# An antibody Fv against a DUF6572 protein

The target is a DUF6572 domain-containing protein from Niveibacterium umoris, or possibly one domain of it. Its binding site is mostly helical, mixing hydrophobic, polar and acidic side chains.

Target: GIMKNRCGIRHPDVVDLVTNGDDAFRLVLVEEQELTDDDALELQQKLNNYLGFALDGPLLERYPEASGKQACIRVDLYVQPSPFILEFLRQYAKAIDEYGVSFELSVNGRELEYPA

Starting Fv: VH: QVQLVQSGAEVKKPGSSVKVSCKASGGTSGNPMRGWVRQAPGQGLEWVGSVVLGYDKTNYARKFQGRVTITADKSSNIAYMELTSLRFEDTAVYYCARLVLSNLLSGSLNPGDFMDVWGQGTTVTVSS VL: QSALTQPPSASGSPGQSVTISCTGTYNDVKYFEAVSWYQQHAGKVPKLMIFETKRASSGVPDRFSGSKSGNTASLTVSGLQAEDEADYYCSSHNVFQKRHVFGGGTKLTVL

Computed backbone of the complex, before any changes:
């Protein structure tokens, strides 16, 4: 059977989707279920694993075509998350900017701007 | 195991510039993060700034903004720190270090980093 | 106050425990999880001992431990030995202020 449960925060050691866009090479976290306050630690663990993947060498080893491109961590949520999760994502975006990694967020296909 | 080897000691006049190199060799060379820390004689450690090799991202301590330029050559795994308009107060040992992301434990919201490998230091003396 | 505050000195006799504090500001919701501790013997390069509250490697003796409470982190050296005599620096990475800072250092003397 198809491994439909291999995405999302319950699989913190998996990069759910990788895309090679003209503007950026994206590591995409895909979450189909609603994220509530209780999910924050698992979400944080997965996102920090994504950052380590981008910064500690594995990205270029596995995807040499990412060389020279902007690295981006992207979160695609099917369901509107709790306000606490949104605030966490805003803080995460600010934190990873220090490392030269951009951040993107969508909810149900709608791109969201995160606050400055 | 990774080692950071820095360029040799320098004696400079006030108003001049110095450029210190830091080459990573051995071990796991994939980590692109480098930091710079200085220590004046008899004083404590002071953050200067950082670079992420390959992403061309730098961050400078406010005190050094406008006088410091940190660059890197990812292909040779060398980082450089250049400090301009040198003053007597810039006399110090300048260290480079590898930055490693904190693997988060429960409760932390910050990715953070720390300096796990240090270069041997480069003494810069600013003297008339 | 935005700098990390450490006592300038600490001392103990062999076999005793010594605790060195590192106090930051209350700018944020007490996320003092990025604190690291460095040991520097006279004339030598700094060495990472503790990150967060954990020993950096198995090469760091298990008598070194870290802890935190509120906006204060602590380095404890138990079973104090002569070779522990060194300067100790805390450092933090304040993500919200986008700053790396060091404490002023603590000279640990073994009596």
């Amino acid at each position: 059977g198809i491994m439909k449960n291999r995405c999302g925060i319950r699989h913190p050691d998996v990069v759910d989707l990788v895309t090679n866009g003209d503007d950026a090479f994206r590591l995409v976290l895909v979450e189909e279920q609603e994220l509530t306050d209780d999910d924050a630690l698992e979400l944080q663990q997965k996102l920090n694993n994504y950052l380590g993947f981008a910064l500690d060498g594995p990205l270029l080893e596995r995807y040499p075509e990412a060389s020279g491109k902007q690295a981006c961590i992207r979160v695609d949520l099917y369901v509107q998350p709790s306000p606490f999760i949104l605030e966490f994502l805003r803080q995460y975006a600010k934190a990873i900017d220090e490392y030269g990694v951009s951040f993107e967020l969508s909810v149900n296909g709608r791109e969201l701007e995160y606050p400055a | 195991q990774v080692q950071l080897v820095q360029s040799g000691a320098e004696v400079k006049k006030p108003g001049s510039s110095v450029k210190v190199s830091c080459k990573a060799s051995g071990g796991t060379s994939g980590n692109p993060m480098r930091g710079w820390v200085r220590q004046a004689p008899g004083q404590g450690l002071e953050w200067v700034g950082s670079v992420v090799l390959g992403y061309d991202k730098t961050n400078y301590a406010r005190k050094f903004q406008g006088r410091v330029t940190i660059t890197a050559d990812k292909s040779s795994n060398i980082a450089y720190m250049e400090l301009t308009s040198l003053r007597f107060e810039d006399t110090a040992v300048y260290y480079c270090a590898r930055l490693v992301l904190s693997n988060l434990l429960s409760g932390s919201l910050n990715p953070g980093d720390f300096m796990d490998v240090w270069g041997q230091g480069t003494t810069v003396t600013v003297s008339s | 106050q935005s700098a990390l505050t450490q006592p300038p000195s600490a001392s103990g006799s062999p076999g005793q425990s010594v605790t060195i504090s590192c106090t930051g500001t209350y700018n944020d919701v007490k996320y003092f999880e990025a604190v690291s501790w460095y040991q520097q013997h006279a004339g030598k390069v700094p060495k990472l001992m503790i990150f967060e509250t954990k020993r950096a490697s198995s090469g760091v003796p298990d008598r070194f431990s870290g802890s935190k409470s509120g906006n204060t982190a602590s380095l404890t050296v138990s079973g104090l030995q002569a070779e522990d005599e060194a300067d100790y620096y805390c450092s933090s990475h304040n993500v919200f202020q986008k700053r790396h800072v060091f404490g002023g250092g603590t000279k640990l003397t073994v009596l």

All structures and binding outcomes here are computed, not measured. Numbering is sequential along each chain. Antibody residues carry VH or VL; unmarked residues are the target's. Each variant is built on, and compared with, the best design so far, called the baseline.

## CDR-H1 and CDR-H2

What is the expected effect of VH K57D on binding?

Prediction: Greatly diminished binding, with no reliable pose. The lysine forms a salt bridge and a hydrogen bond with D97 and lies along E98, Y99 and G100. Aspartate probably lacks that reach and is repelled by the acidic pair.

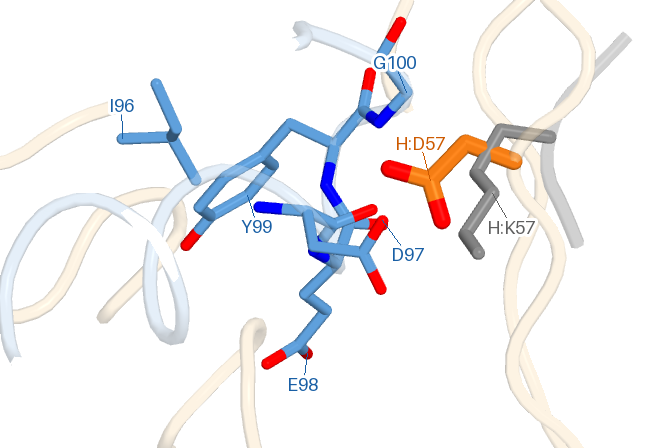
VH K57D laid onto the earlier pose near D97 and E98, with the old side chain gray, the new one orange and target residues blue. Throughout, dashed lines are the polar contacts of just the one model drawn; the discussion ignores those that don't recur across predictions.

How is VH V52W likely to compare with the baseline?

Prediction: Severely impaired. Valine rests against Y99, whereas the tryptophan variant has no dependable pose. The space probably cannot hold so large a ring.

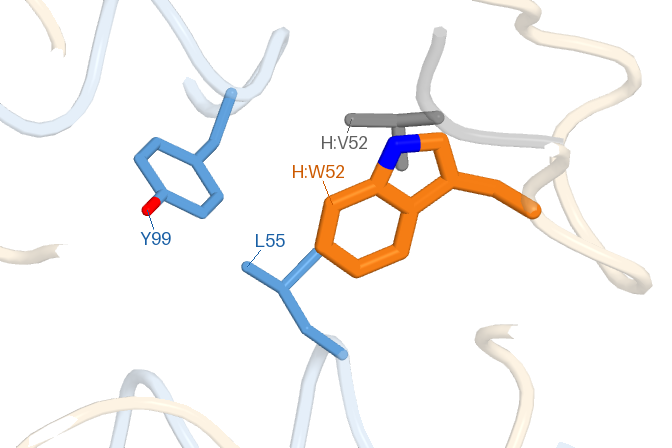
VH V52W with L55 and Y99.

Does VH P32S strengthen or weaken the modelled complex?

Prediction: It strengthens it and becomes the baseline. Proline packs against L55; serine, which has the amide hydrogen that proline lacks, makes a backbone-to-backbone hydrogen bond with it, a plausible source of the gain. VH N31 also gains contact with L55, and VH L109 with F84.

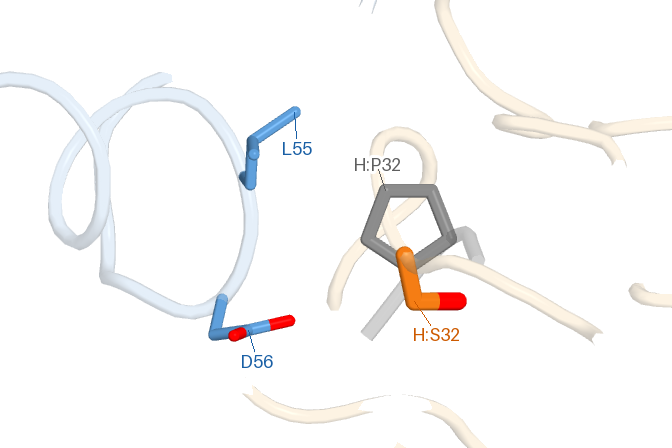
VH P32S with L55 and D56.

## CDR-H3 and CDR-H2

Is binding with VH P111V tighter, looser or the same?

Prediction: Looser. Proline nestles against L51, Y92 and A95, while valine keeps only Y92. VL F32 reaches Q91, but VH L109 loses F84. Proline's compact, rigid ring may both fit this hydrophobic patch and shape the loop.

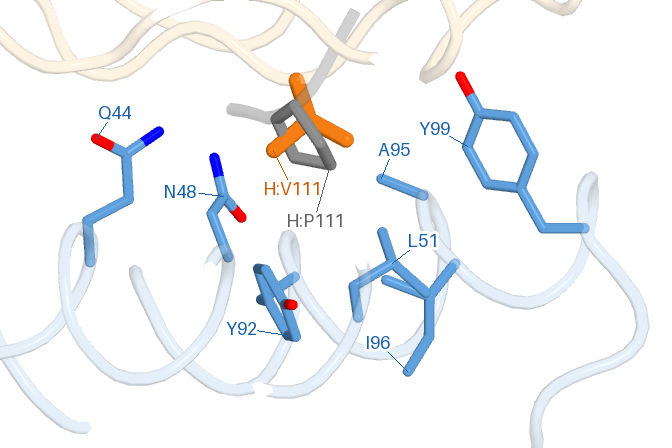
VH P111V with L51, Y92 and A95.

Would VH Y55E with VH G112L raise or lower binding?

Prediction: Most likely lower it sharply, leaving no credible pose. The tyrosine hydrogen-bonds to the A54 backbone and covers L55, A71 and V101, a hydrophobic surface ill suited to glutamate. The glycine only grazes Y99, but leucine could strain the loop. Either substitution may be responsible.

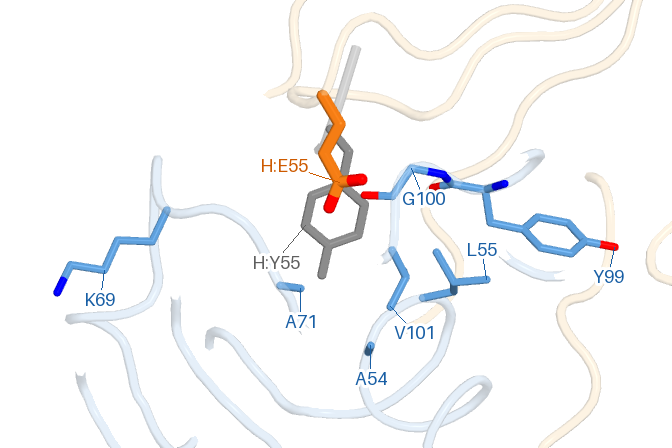
VH Y55E laid onto the earlier pose near A54, L55, A71 and V101.

What effect is expected from VH Y55N, L101A, L109I and D113N together?

Prediction: Much diminished binding, without a reliable pose. Besides the tyrosine's contacts, this risks VH L101 packing against L51, L55 and Y99, VH L109 against L41, Q44, F84 and F88, and the hydrogen bond from VH D113 to Y99. Lost hydrophobic packing is a plausible cause, but no substitution is isolated.

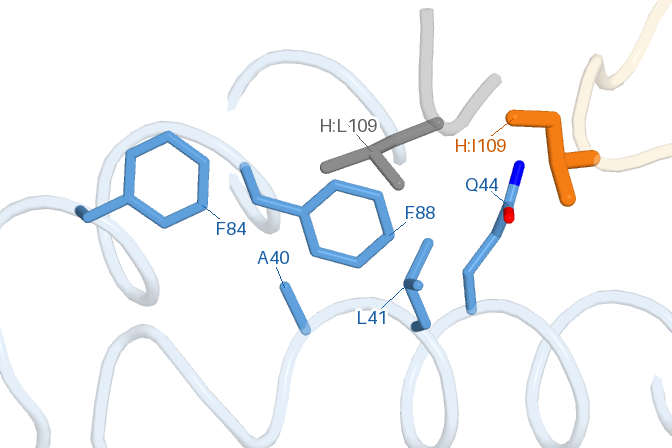
VH L109I laid onto the earlier pose near L41, Q44, F84 and F88.

How is VH S50D likely to fare against the baseline?

Prediction: Badly impaired, with no trustworthy pose. The serine has no stable target contact, so lost contacts cannot explain this. A new negative charge near E98 may be the trouble.

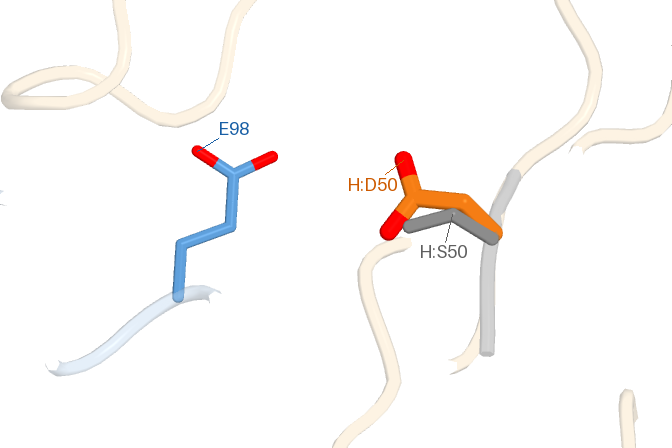
VH S50D laid onto the earlier pose near E98.

Does VH Y55P strengthen or weaken the predicted complex?

Prediction: It weakens it. Proline touches only G100, giving up the A54 hydrogen bond and the packing on L55, A71 and V101. VH N31 also loses L55, and VH L109 loses F84. Proline seems too short to stand in for tyrosine.

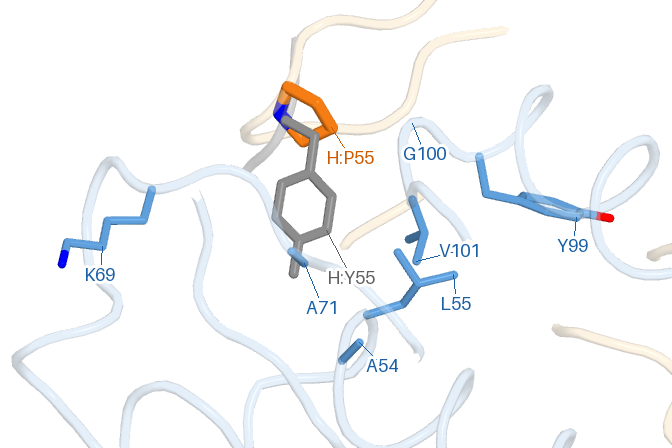
VH Y55P with A54, L55, A71, G100 and V101.

Do VH N110S, P111F and D113T with VL K98R give tighter, looser or unchanged binding?

Prediction: Looser. Phenylalanine loses L51 but adds Q44, N48, F88 and a backbone hydrogen bond to Y99. Threonine removes a like charge beside E98, yet trades its Y99 hydrogen bond for packing. Serine remains peripheral, and arginine preserves the D97 salt bridge. The contacts single out no cause, and a broader footprint evidently need not help.

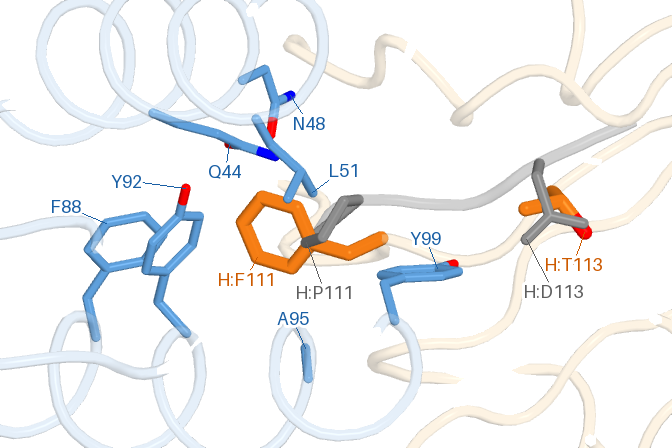
VH P111F and D113T with L51, F88, Y92, A95 and Y99.

Would VH Y55F with VH N110H raise or lower binding?

Prediction: Lower it, most likely. Phenylalanine keeps the hydrophobic contacts but lacks the hydroxyl to bond with A54. Histidine turns a glancing contact with Q91 into a hydrogen bond. The missing hydroxyl is a reasonable suspect, though histidine could also contribute.

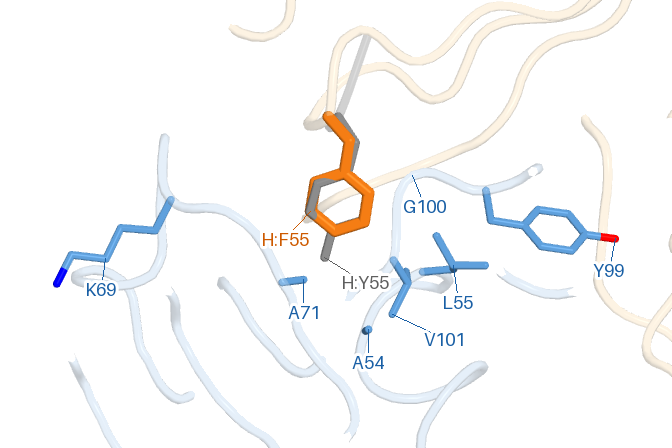
VH Y55F with A54, L55, A71 and V101.

## The edges of the interface

What should VH G54I do to binding?

Prediction: It is expected to enhance binding and joins the baseline. Glycine makes no lasting contact, while isoleucine reaches L60, probably burying extra hydrophobic surface. VH S32 adds a hydrogen bond to the L55 backbone, although VH N31 loses L55 and VH L109 loses F84 and F88.

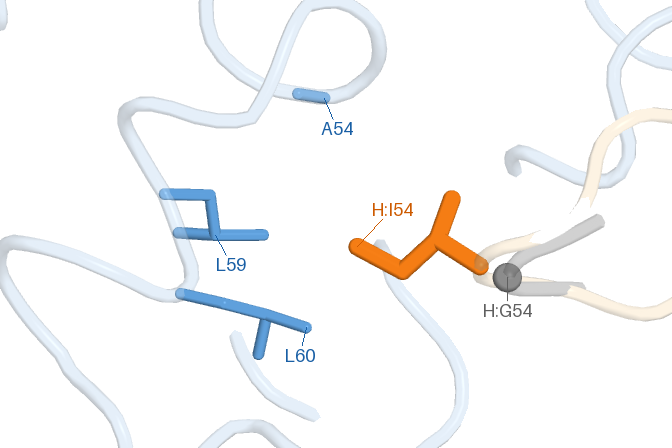
VH G54I with A54, L59 and L60.

How are VH L105P and VL V95S together likely to compare with the baseline?

Prediction: Improved, and both are carried forward. Leucine has no consistent contact, proline only brushes Q44 and Q45, and serine touches A95 as valine does. VH L109 regains F88, perhaps through a shift in the loop, but the contacts credit neither substitution clearly.

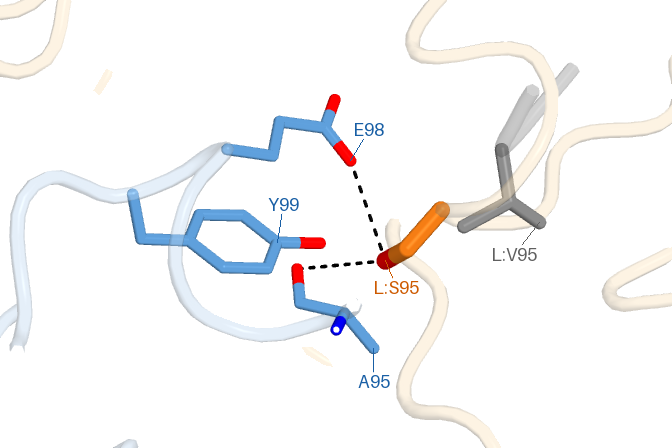
VL V95S with A95, E98 and Y99.

Does VH P105G strengthen or weaken the modelled complex?

Prediction: It does neither appreciably, so proline stays. Glycine skims Q44, where proline skims both Q44 and Q45. Proline's rigidity appears to matter little here.

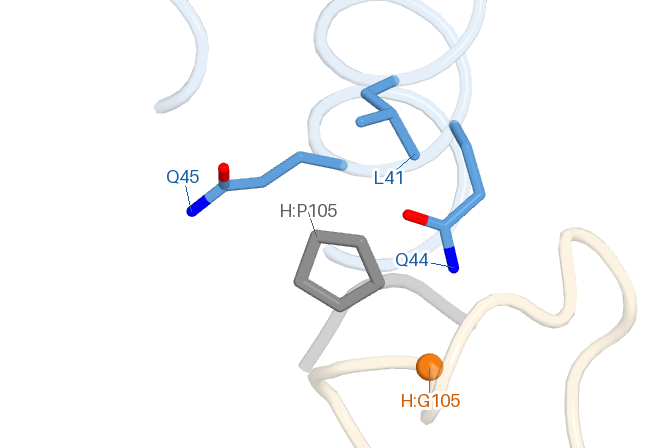
VH P105G with L41, Q44 and Q45.

## Across the VH and VL loops

Is binding with VH S32I, K57S, L101K and N110G tighter, looser or the same?

Prediction: Far looser, with no dependable pose. In this baseline, the serine lightly touches L55 and D56, the lysine lies along E98 to G100, and the asparagine meets A95. Replacing the leucine puts a charge against L51, L55 and Y99, which is probably costly, though any of the substitutions could contribute.

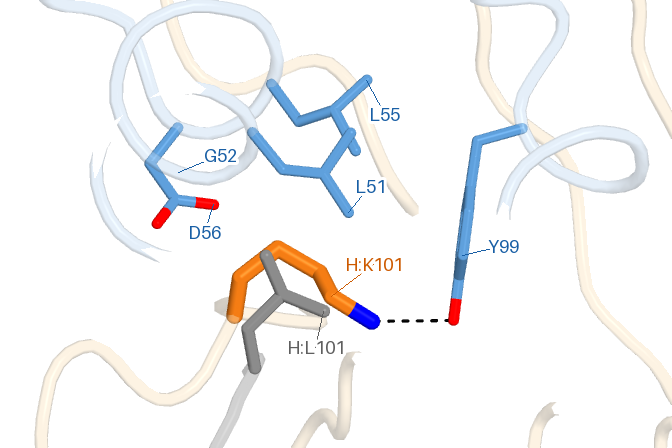
VH L101K with L51, L55, D56 and Y99.

Would VH N31S, N103R and L104E with VL F96N raise or lower binding?

Prediction: Most likely raise it, and all enter the baseline. Arginine keeps asparagine's backbone hydrogen bond to Q45, adds one to N48, lies across N49 and G52, and forms a salt bridge with D56. The other substituted positions make slight contact or none, before and after. Nearby, VH P105 gains L41 and VH N110 bonds to Q44, while VH L101 loses L55. Arginine is the likeliest contributor, but it is not tested alone.

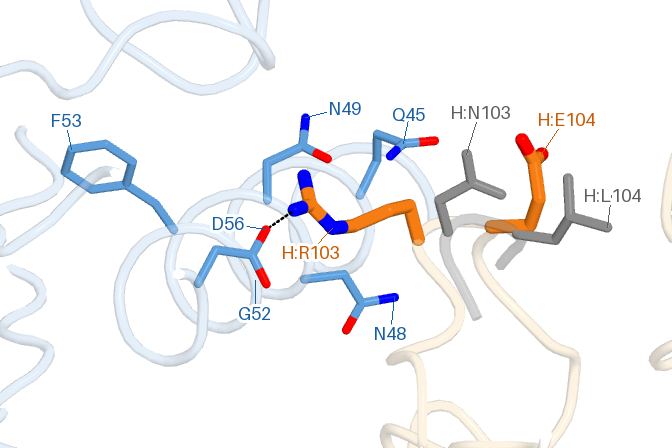
VH N103R and L104E with Q45, N48, N49, G52 and D56.

What is the expected effect of VL H93N?

Prediction: Diminished binding. Histidine hydrogen-bonds to E98, while asparagine holds no contact, probably because it is too short. VH L109 also loses packing against Q44, and VL K98 against D97.

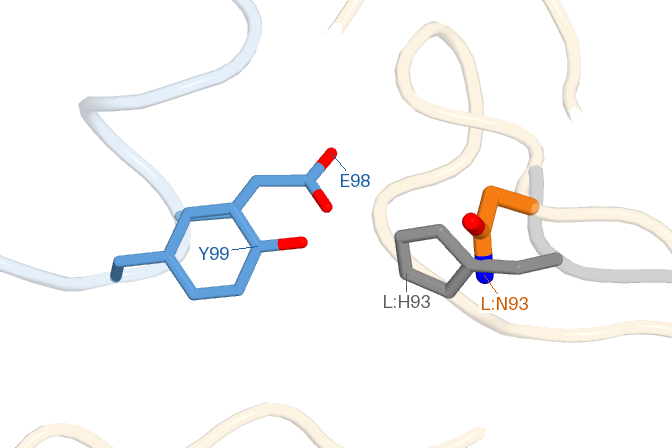
VL H93N with E98 and Y99.

## What the target asks of a binder

The best design carries VH N31S, P32S, G54I, N103R, L104E and L105P, with VL V95S and F96N. Its interface is confidently modelled, and it is predicted to bind far better than the starting Fv.

Final Fv: VH: QVQLVQSGAEVKKPGSSVKVSCKASGGTSGSSMRGWVRQAPGQGLEWVGSVVLIYDKTNYARKFQGRVTITADKSSNIAYMELTSLRFEDTAVYYCARLVLSREPSGSLNPGDFMDVWGQGTTVTVSS VL: QSALTQPPSASGSPGQSVTISCTGTYNDVKYFEAVSWYQQHAGKVPKLMIFETKRASSGVPDRFSGSKSGNTASLTVSGLQAEDEADYYCSSHNSNQKRHVFGGGTKLTVL

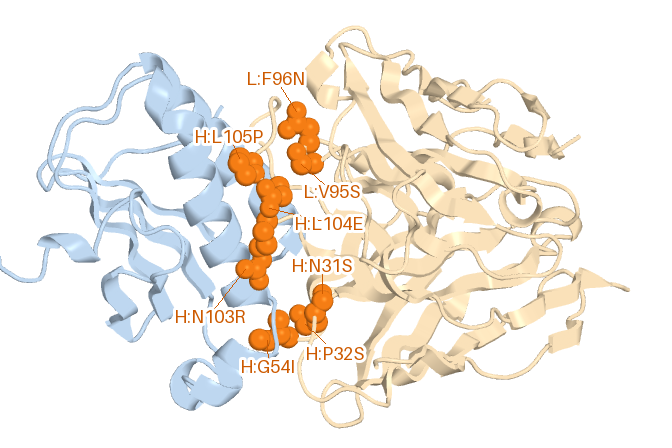
The final complex, with the target pale blue, the binder pale orange and side chains that differ from the start as orange spheres.

The predictions favor well-fitted hydrophobic side chains: compact VH V52 against Y99, VH P111 against L51, Y92 and A95, and VH I54 reaching L60. VH Y55 supplies both a ring for L55, A71 and V101 and a hydroxyl for A54. The leucines at VH 101, against L51 and Y99, and VH 109, against F84 and F88, also carry packing, though they are changed only in combinations.

They also favor positive or hydrogen-bonding partners for the target's acids: VH K57 beside E98, VL H93 bonded to it, VL K98 at D97 and, probably, VH R103 at D56. A small polar residue at VH 32 suits the L55 backbone.

The predictions argue against aspartate at VH 50 or 57, a bulky ring at VH 52, and shortening VH Y55 or VL H93. VH 105 tolerates either proline or glycine.